The site on this SRPBCC domain-containing protein from Alphaproteobacteria posed a mixed chemical problem. It combined aromatic side chains, an exposed hydrophobic stretch of helix and several acidic groups, so an antibody had to cover nonpolar surface without stranding charges. The structures and binding changes described here were predicted, not measured.

The target: MTQTQRADALDQNPVLRITRTFDAKPERVYAAFTNPGDLEKWFGPDGVNCIVHDIDPRPGGAYSFTMRGENGEEHPLSGIFKEVIKNQKLVYTWVWETGTMAGIETRVTLDFKAVSDGTELTLTHELLASETAVEMHNVGWSGSFDCLAVELINQPH

The starting antibody Fv: VH: EVQLVESGGGLVQPGGSLRLSCAASGFTISDYYIHWVRQAPGKGLEWVASINTGDGSTSYADSVKGRFTISADTSKNTAYLQMNSLRAEDTAVYYCARRRTLETWGRDLPLGLDYWGQGTLVTVSS VL: DIQMTQSPSSLSASVGDRVTITCRASQSIRSNLAWYQQKPGKAPKLLIYSASILRSGVPSRFSGSRSGTDFTLTISSLQPEDFATYYCQQDDYSSPLTFGQGTKVEIK

In silico complex, binder last:
Amino acid sequence: MTQTQRADALDQNPVLRITRTFDAKPERVYAAFTNPGDLEKWFGPDGVNCIVHDIDPRPGGAYSFTMRGENGEEHPLSGIFKEVIKNQKLVYTWVWETGTMAGIETRVTLDFKAVSDGTELTLTHELLASETAVEMHNVGWSGSFDCLAVELINQPH
Amino acid sequence: EVQLVESGGGLVQPGGSLRLSCAASGFTISDYYIHWVRQAPGKGLEWVASINTGDGSTSYADSVKGRFTISADTSKNTAYLQMNSLRAEDTAVYYCARRRTLETWGRDLPLGLDYWGQGTLVTVSS
Amino acid sequence: DIQMTQSPSSLSASVGDRVTITCRASQSIRSNLAWYQQKPGKAPKLLIYSASILRSGVPSRFSGSRSGTDFTLTISSLQPEDFATYYCQQDDYSSPLTFGQGTKVEIK
């Protein structure tokens, strides 16, 4: 009988990983992350609107968004696509221009897996530099995915 | 190591005053809200006051407005609660706790009160 | 002010039982709700923030959920160390913070 080690070296960086199942096909869920009109409907936690300035979802392509809160506060967000496998995978950089995370380059990986009841989306967000940054992005992404779930029910195609 | 240490509690007569301190270590308070939360003996938690130490804005529970003042000294990494016109119903353990004032995603995010001090007892009795 | 109505006020359960504690907000607070555990003589500890996100280091038997203005803390398999009082707390930062009345969990 093999017993699992209870504690290992603590030199590991925390990685944010969220897995959600959506009631829509992979091509619809993938489109929600690449279509400006879709992004502006769902991206951001409740009380936040995404404004899409540019998005070019191909390797080396850039994107530029502004996340606008209810009180008119704006936080520019931009990055570069690194990998694009249509309906299956997106990898891109993620850089806030303002705030405590300003200028820190992070990496987002989205994996879209077909399952019997829709799509299993796995988010992996790396290089967040601190446990507090992981917590902040967990709230932001989880809230955004709640909005995405509603949008996919309302617009399944 | 993140720590918050309250001090300044004690026995005071009704109508008296006390000043509580919340000394922070392991982080810089200017990035945080500092909250005072009290708990009367055998009772639940009651929020008392908050300060955004970055911009100095404050808020108070109705039960303490006009009598209590929250403040912070970022050079000493310490928040304070000045309590005047104390009443028997102010008897409680007073905790300080923090919440980050992060502005990402276009708003402050609800991260909860992640670190609390161990509290300081205030007893208001004649 | 936003009122948080927490129930039950106390409960008694056996080790291994599933335990559910609920909070209802008097108005929408979105997901701006945290759950705390407090043991006698100790400060509260944050368990769950943003209604459903488990704080790092909190055992996976704890979970939180939201349905409208109704919020639920679940302990899937109660352990002896889970004897404590649990509080919900809203933090819709545009209004005063408020706590539920607390739920005392006693182990049979």

Numbering runs sequentially along each chain, following no antibody scheme. Binder residues carry HC or LC, for heavy or light chain, and all others belong to the target. Each trial was compared with the incumbent, the best design so far.

We began with HC T104S, in CDR-H3, where the threonine lay against W96. The predicted call was enhanced binding, and this became the incumbent. Serine kept W96 and added M136, while a backbone hydrogen bond to H75 passed from HC E103 to HC G106. Shedding a methyl group may have let the loop settle differently.

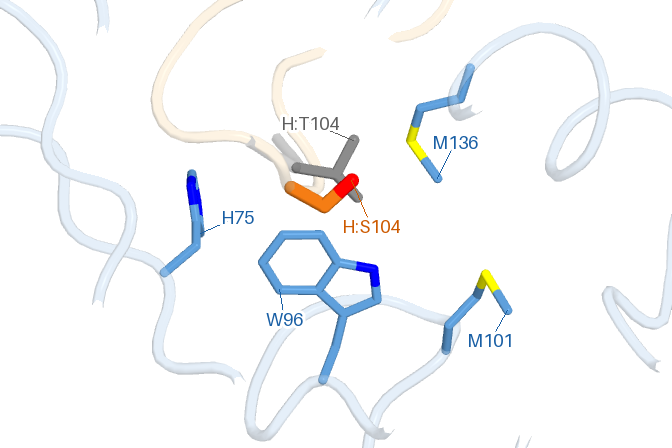
HC T104S near target H75, W96 and M136, with the old side chain gray, the new one orange and target residues blue. These views use one predicted model apiece and draw its polar contacts as dashes; a bond that most other predictions lack is treated as absent in the text.

LC R30G removed a CDR-L1 arginine that formed a salt bridge with E70. With this mutation, recognition of the target was expected to deteriorate sharply. Glycine made no lasting contact, and the HC G106 bond to H75 also disappeared. The acidic loop had probably lost a useful countercharge.

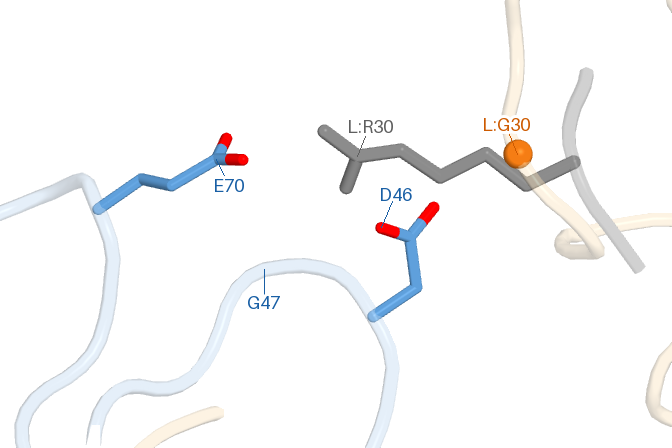
LC R30G with target D46, G47 and E70.

Next came HC R107H with LC I53L. The CDR-H3 arginine had hydrogen-bonded to the D46 backbone and touched V48; the CDR-L2 isoleucine covered N138 and V139. Placed in the incumbent, the pair shifted predicted binding unfavorably. Histidine touched G47 and V48 without the hydrogen bond, while leucine kept both contacts and added S142. Losing arginine's reach and charge may have mattered, but neither mutation was tested alone.

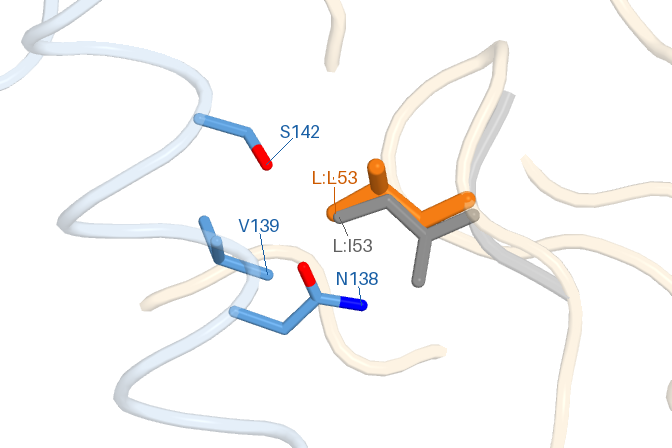
LC I53L with target N138, V139 and S142.

HC S104T with LC I53S changed the serine against W96 and M136 and the isoleucine over N138 and V139. In this mutant, computed binding was greatly diminished. Threonine retained both neighbors, but the H75 bond went, and LC S53 only grazed N138. Undoing the first mutation presumably cost something, and uncovering V139 may have added to it.

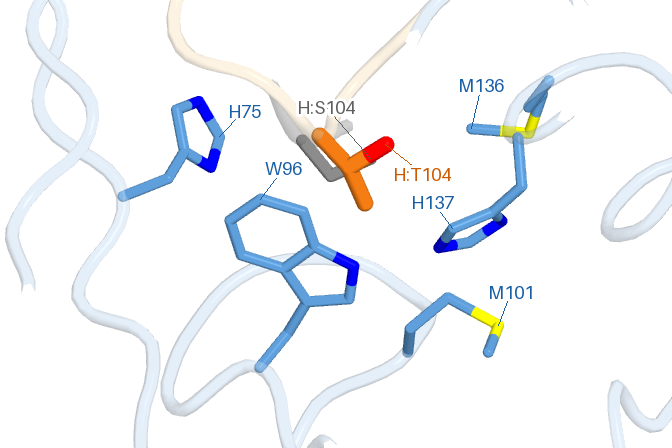
HC S104T with target H75, W96, M136 and H137.

HC L111Y with LC Y49V altered a CDR-H3 leucine against E135, M136 and V139, and a framework tyrosine against E135 and V139. Binding-wise, the variant was predicted to be impaired. The new tyrosine kept M136 and V139, but valine scarcely reached V139, and neither held E135. Moving the aromatic bulk between chains apparently left the helix less well covered.

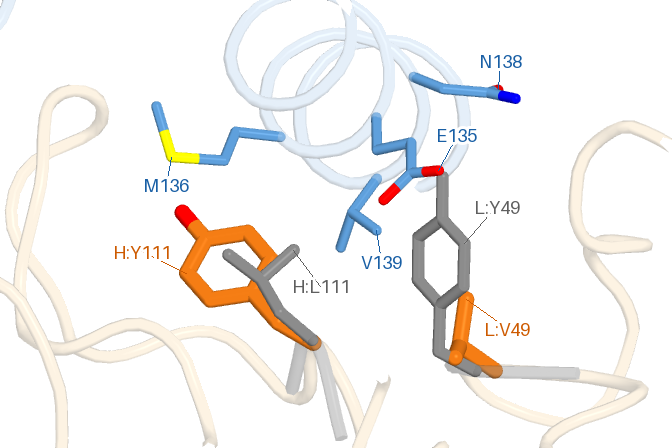
HC L111Y and LC Y49V with target E135, M136, N138 and V139.

HC G106M replaced the glycine whose backbone hydrogen-bonded to G69 and H75. The mutant was expected to bind far less avidly than the incumbent. No reliable placement on the target emerged. So close a backbone approach probably left no room for a side chain, or required a conformation that favors glycine.

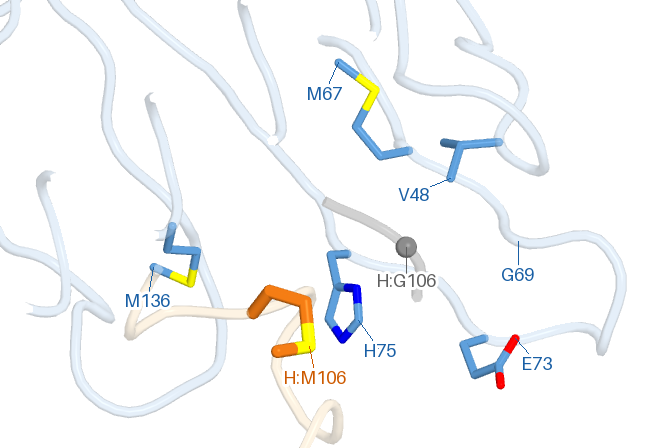
HC G106M, laid onto the earlier design's pose, with target M67, G69, E73 and H75.

We then looked at LC Y49R with LC I53R, replacing residues that shared V139 and touched E135 and N138, respectively. The predicted call was greatly reduced binding. The complex could not be modelled with confidence. Despite E135 nearby, two flexible cations were plausibly a poor cover for a valine.

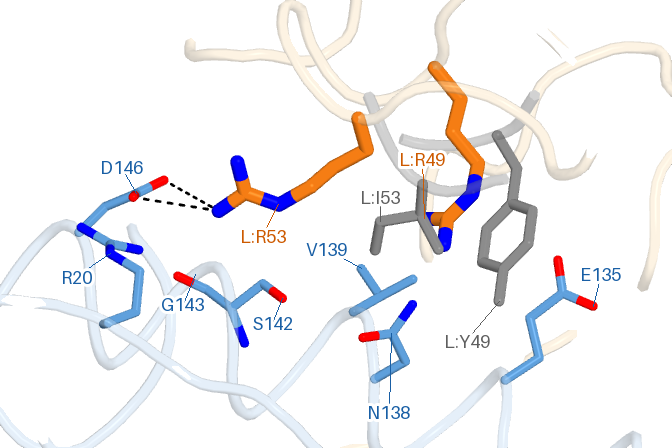
LC Y49R and LC I53R with target E135, N138, V139 and D146.

HC D31T changed a CDR-H1 aspartate that only brushed target T100. Here recognition was predicted to deteriorate markedly. Threonine brushed the same residue, and the H75 bond returned from HC G106 to HC E103. The local contacts did not explain so large a loss.

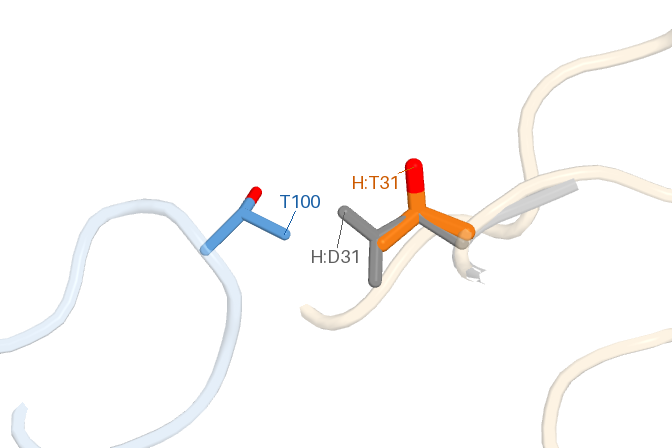
HC D31T with target T100.

HC R107Q revisited the arginine against V48 and the D46 backbone. Placed in the incumbent, it shifted computed binding very unfavorably. The model found no convincing bound arrangement. Like histidine, glutamine is shorter and lacks arginine's steady positive charge, which may suit this acidic loop.

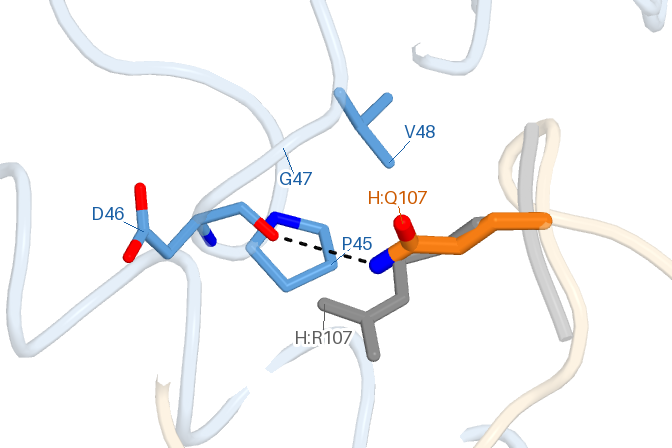
HC R107Q with target P45, D46, G47 and V48.

HC P110M replaced a CDR-H3 proline resting on V139. In this mutant, predicted binding was much diminished. Methionine found no stable partner and the antibody shifted, losing contacts with W96 and H75 despite a new salt bridge from HC R100 to E135. The proline ring had probably helped shape the loop.

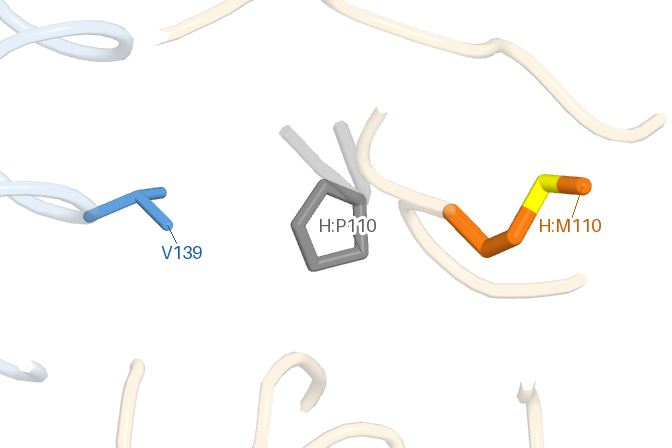
HC P110M with target V139.

HC G54S came with HC W105F. The CDR-H2 glycine had no regular target contact, whereas the CDR-H3 tryptophan sat among F43, P45, M67, W94, W96, H137, G140 and W141. Binding-wise, the variant was predicted to be severely impaired. Its position on the target was uncertain. Shrinking the tryptophan was the obvious suspect, though this trial could not separate the two.

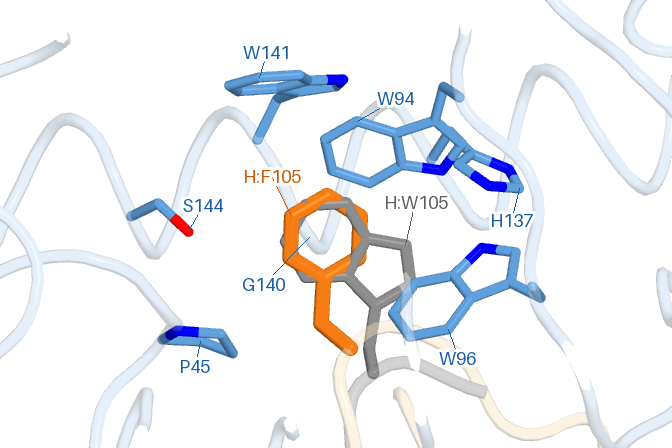
HC W105F with target P45, W94, W96, H137 and W141.

LC N32D with LC Y93S changed residues in CDR-L1 and CDR-L3, neither in steady contact with the target. The mutant was expected to bind more avidly, and it became the incumbent with HC T104S retained. The new residues also stayed clear, but framework LC R66 gained a salt bridge to D46, and HC D114 no longer sat close to the like-charged E135. HC S104 loosened from W96, and HC R107 lost its D46 hydrogen bond. The benefit seemed indirect, perhaps electrostatic, and could not be assigned to either mutation.

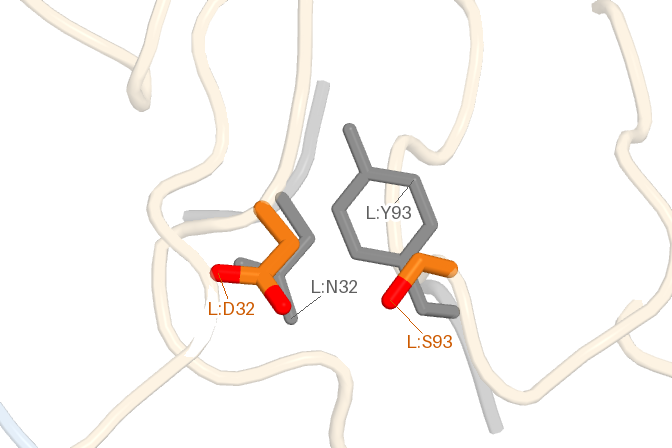
LC N32D and LC Y93S, with no target residue close enough to be drawn.

We then looked at HC W105F alone, changing the tryptophan in that largely aromatic pocket. The predicted call was greatly reduced binding. Phenylalanine kept most neighbors but lost F43 and M67, and the HC G106 bond to H75 vanished. A single ring apparently could not fill the space as indole had.

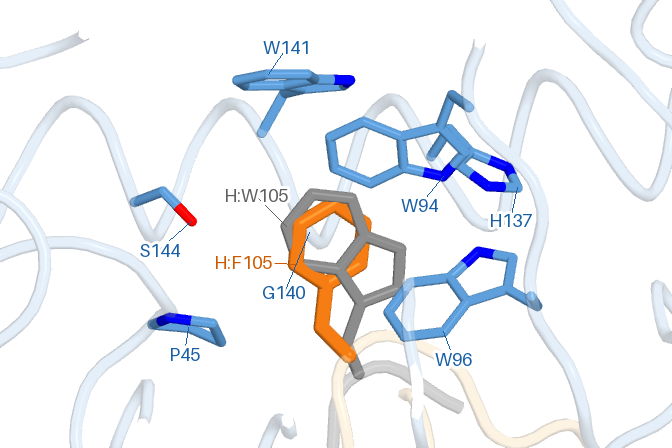
HC W105F with target P45, W94, W96, G140 and W141.

HC S104T with LC I53S returned in the new background, where the serine only skimmed H75, W96 and M136 and the isoleucine still covered N138 and V139. Recognition was expected to deteriorate steeply. Threonine touched M136 and the new serine V139, but the antibody moved, pulling HC L109 off M136 and HC P110 off V139. Once again, the pair seemed to disturb the fit along the helix.

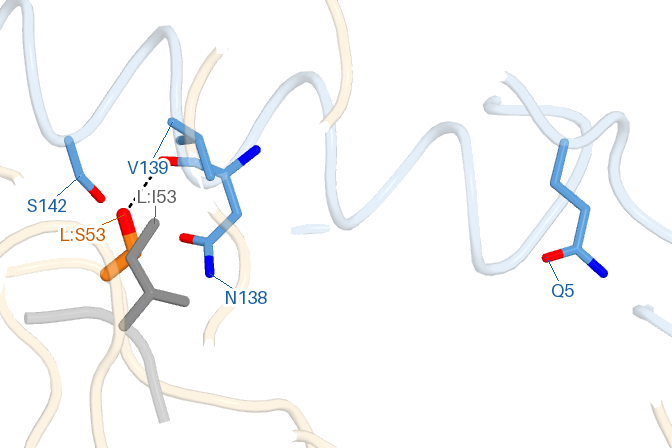
LC I53S with target N138, V139 and S142.

HC W105F with HC L109V shrank both the pocket tryptophan and a CDR-H3 leucine spanning M136 and V139. Placed in the incumbent, they shifted predicted binding strongly for the worse. Phenylalanine again missed F43 and M67, valine reached only V139, and the antibody was displaced. Since HC W105F alone had been so costly, the valine's share remained unclear.

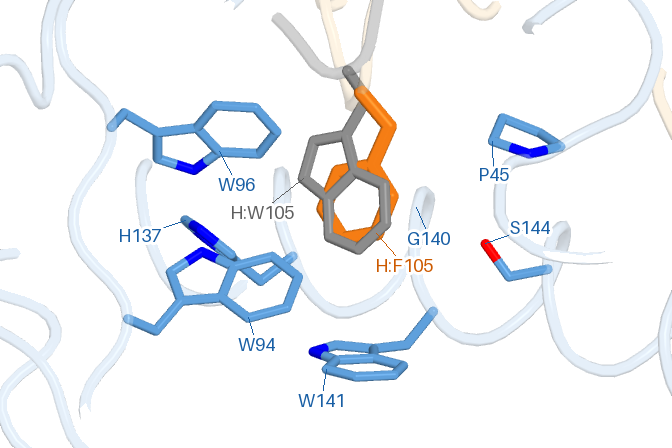
HC W105F with target P45, W94, W96, H137 and W141.

The best design overall carried HC T104S, LC N32D and LC Y93S. Its interface was confidently modelled, and its predicted binding was far better than at the start.

Its sequence: VH: EVQLVESGGGLVQPGGSLRLSCAASGFTISDYYIHWVRQAPGKGLEWVASINTGDGSTSYADSVKGRFTISADTSKNTAYLQMNSLRAEDTAVYYCARRRTLESWGRDLPLGLDYWGQGTLVTVSS VL: DIQMTQSPSSLSASVGDRVTITCRASQSIRSDLAWYQQKPGKAPKLLIYSASILRSGVPSRFSGSRSGTDFTLTISSLQPEDFATYYCQQDDSSSPLTFGQGTKVEIK

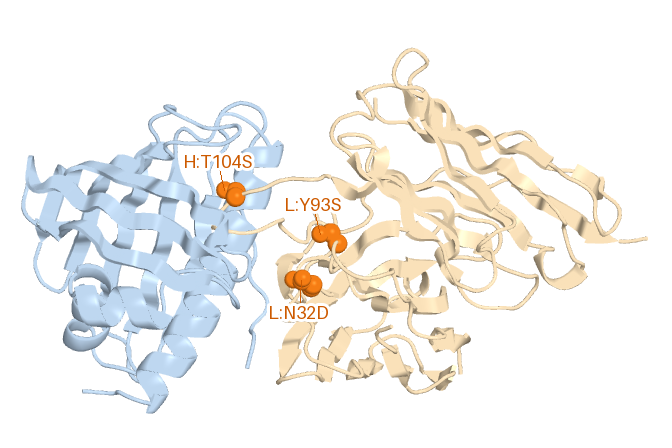
The final complex, with the target pale blue, the binder pale orange and side chains that differ from the start as orange spheres.

For this target, the predictions favored a CDR-H3 with tryptophan at HC 105 filling the aromatic pocket, glycine at HC 106 bringing backbone to H75, and serine rather than threonine at HC 104. Along the helix at M136 and V139, they favored proline at HC 110 and, on evidence from paired mutations only, the hydrophobic cover of HC L109, LC Y49 and LC I53. Near the loops bearing D46 and E70, they favored arginine at LC 30 and HC 107, joined by LC R66 in the design carrying LC D32 and LC S93. They argued against shrinking the tryptophan, crowding the glycine, removing those positive charges or putting small or charged residues over V139, and they warned that even a peripheral residue such as HC D31 could be costly to change.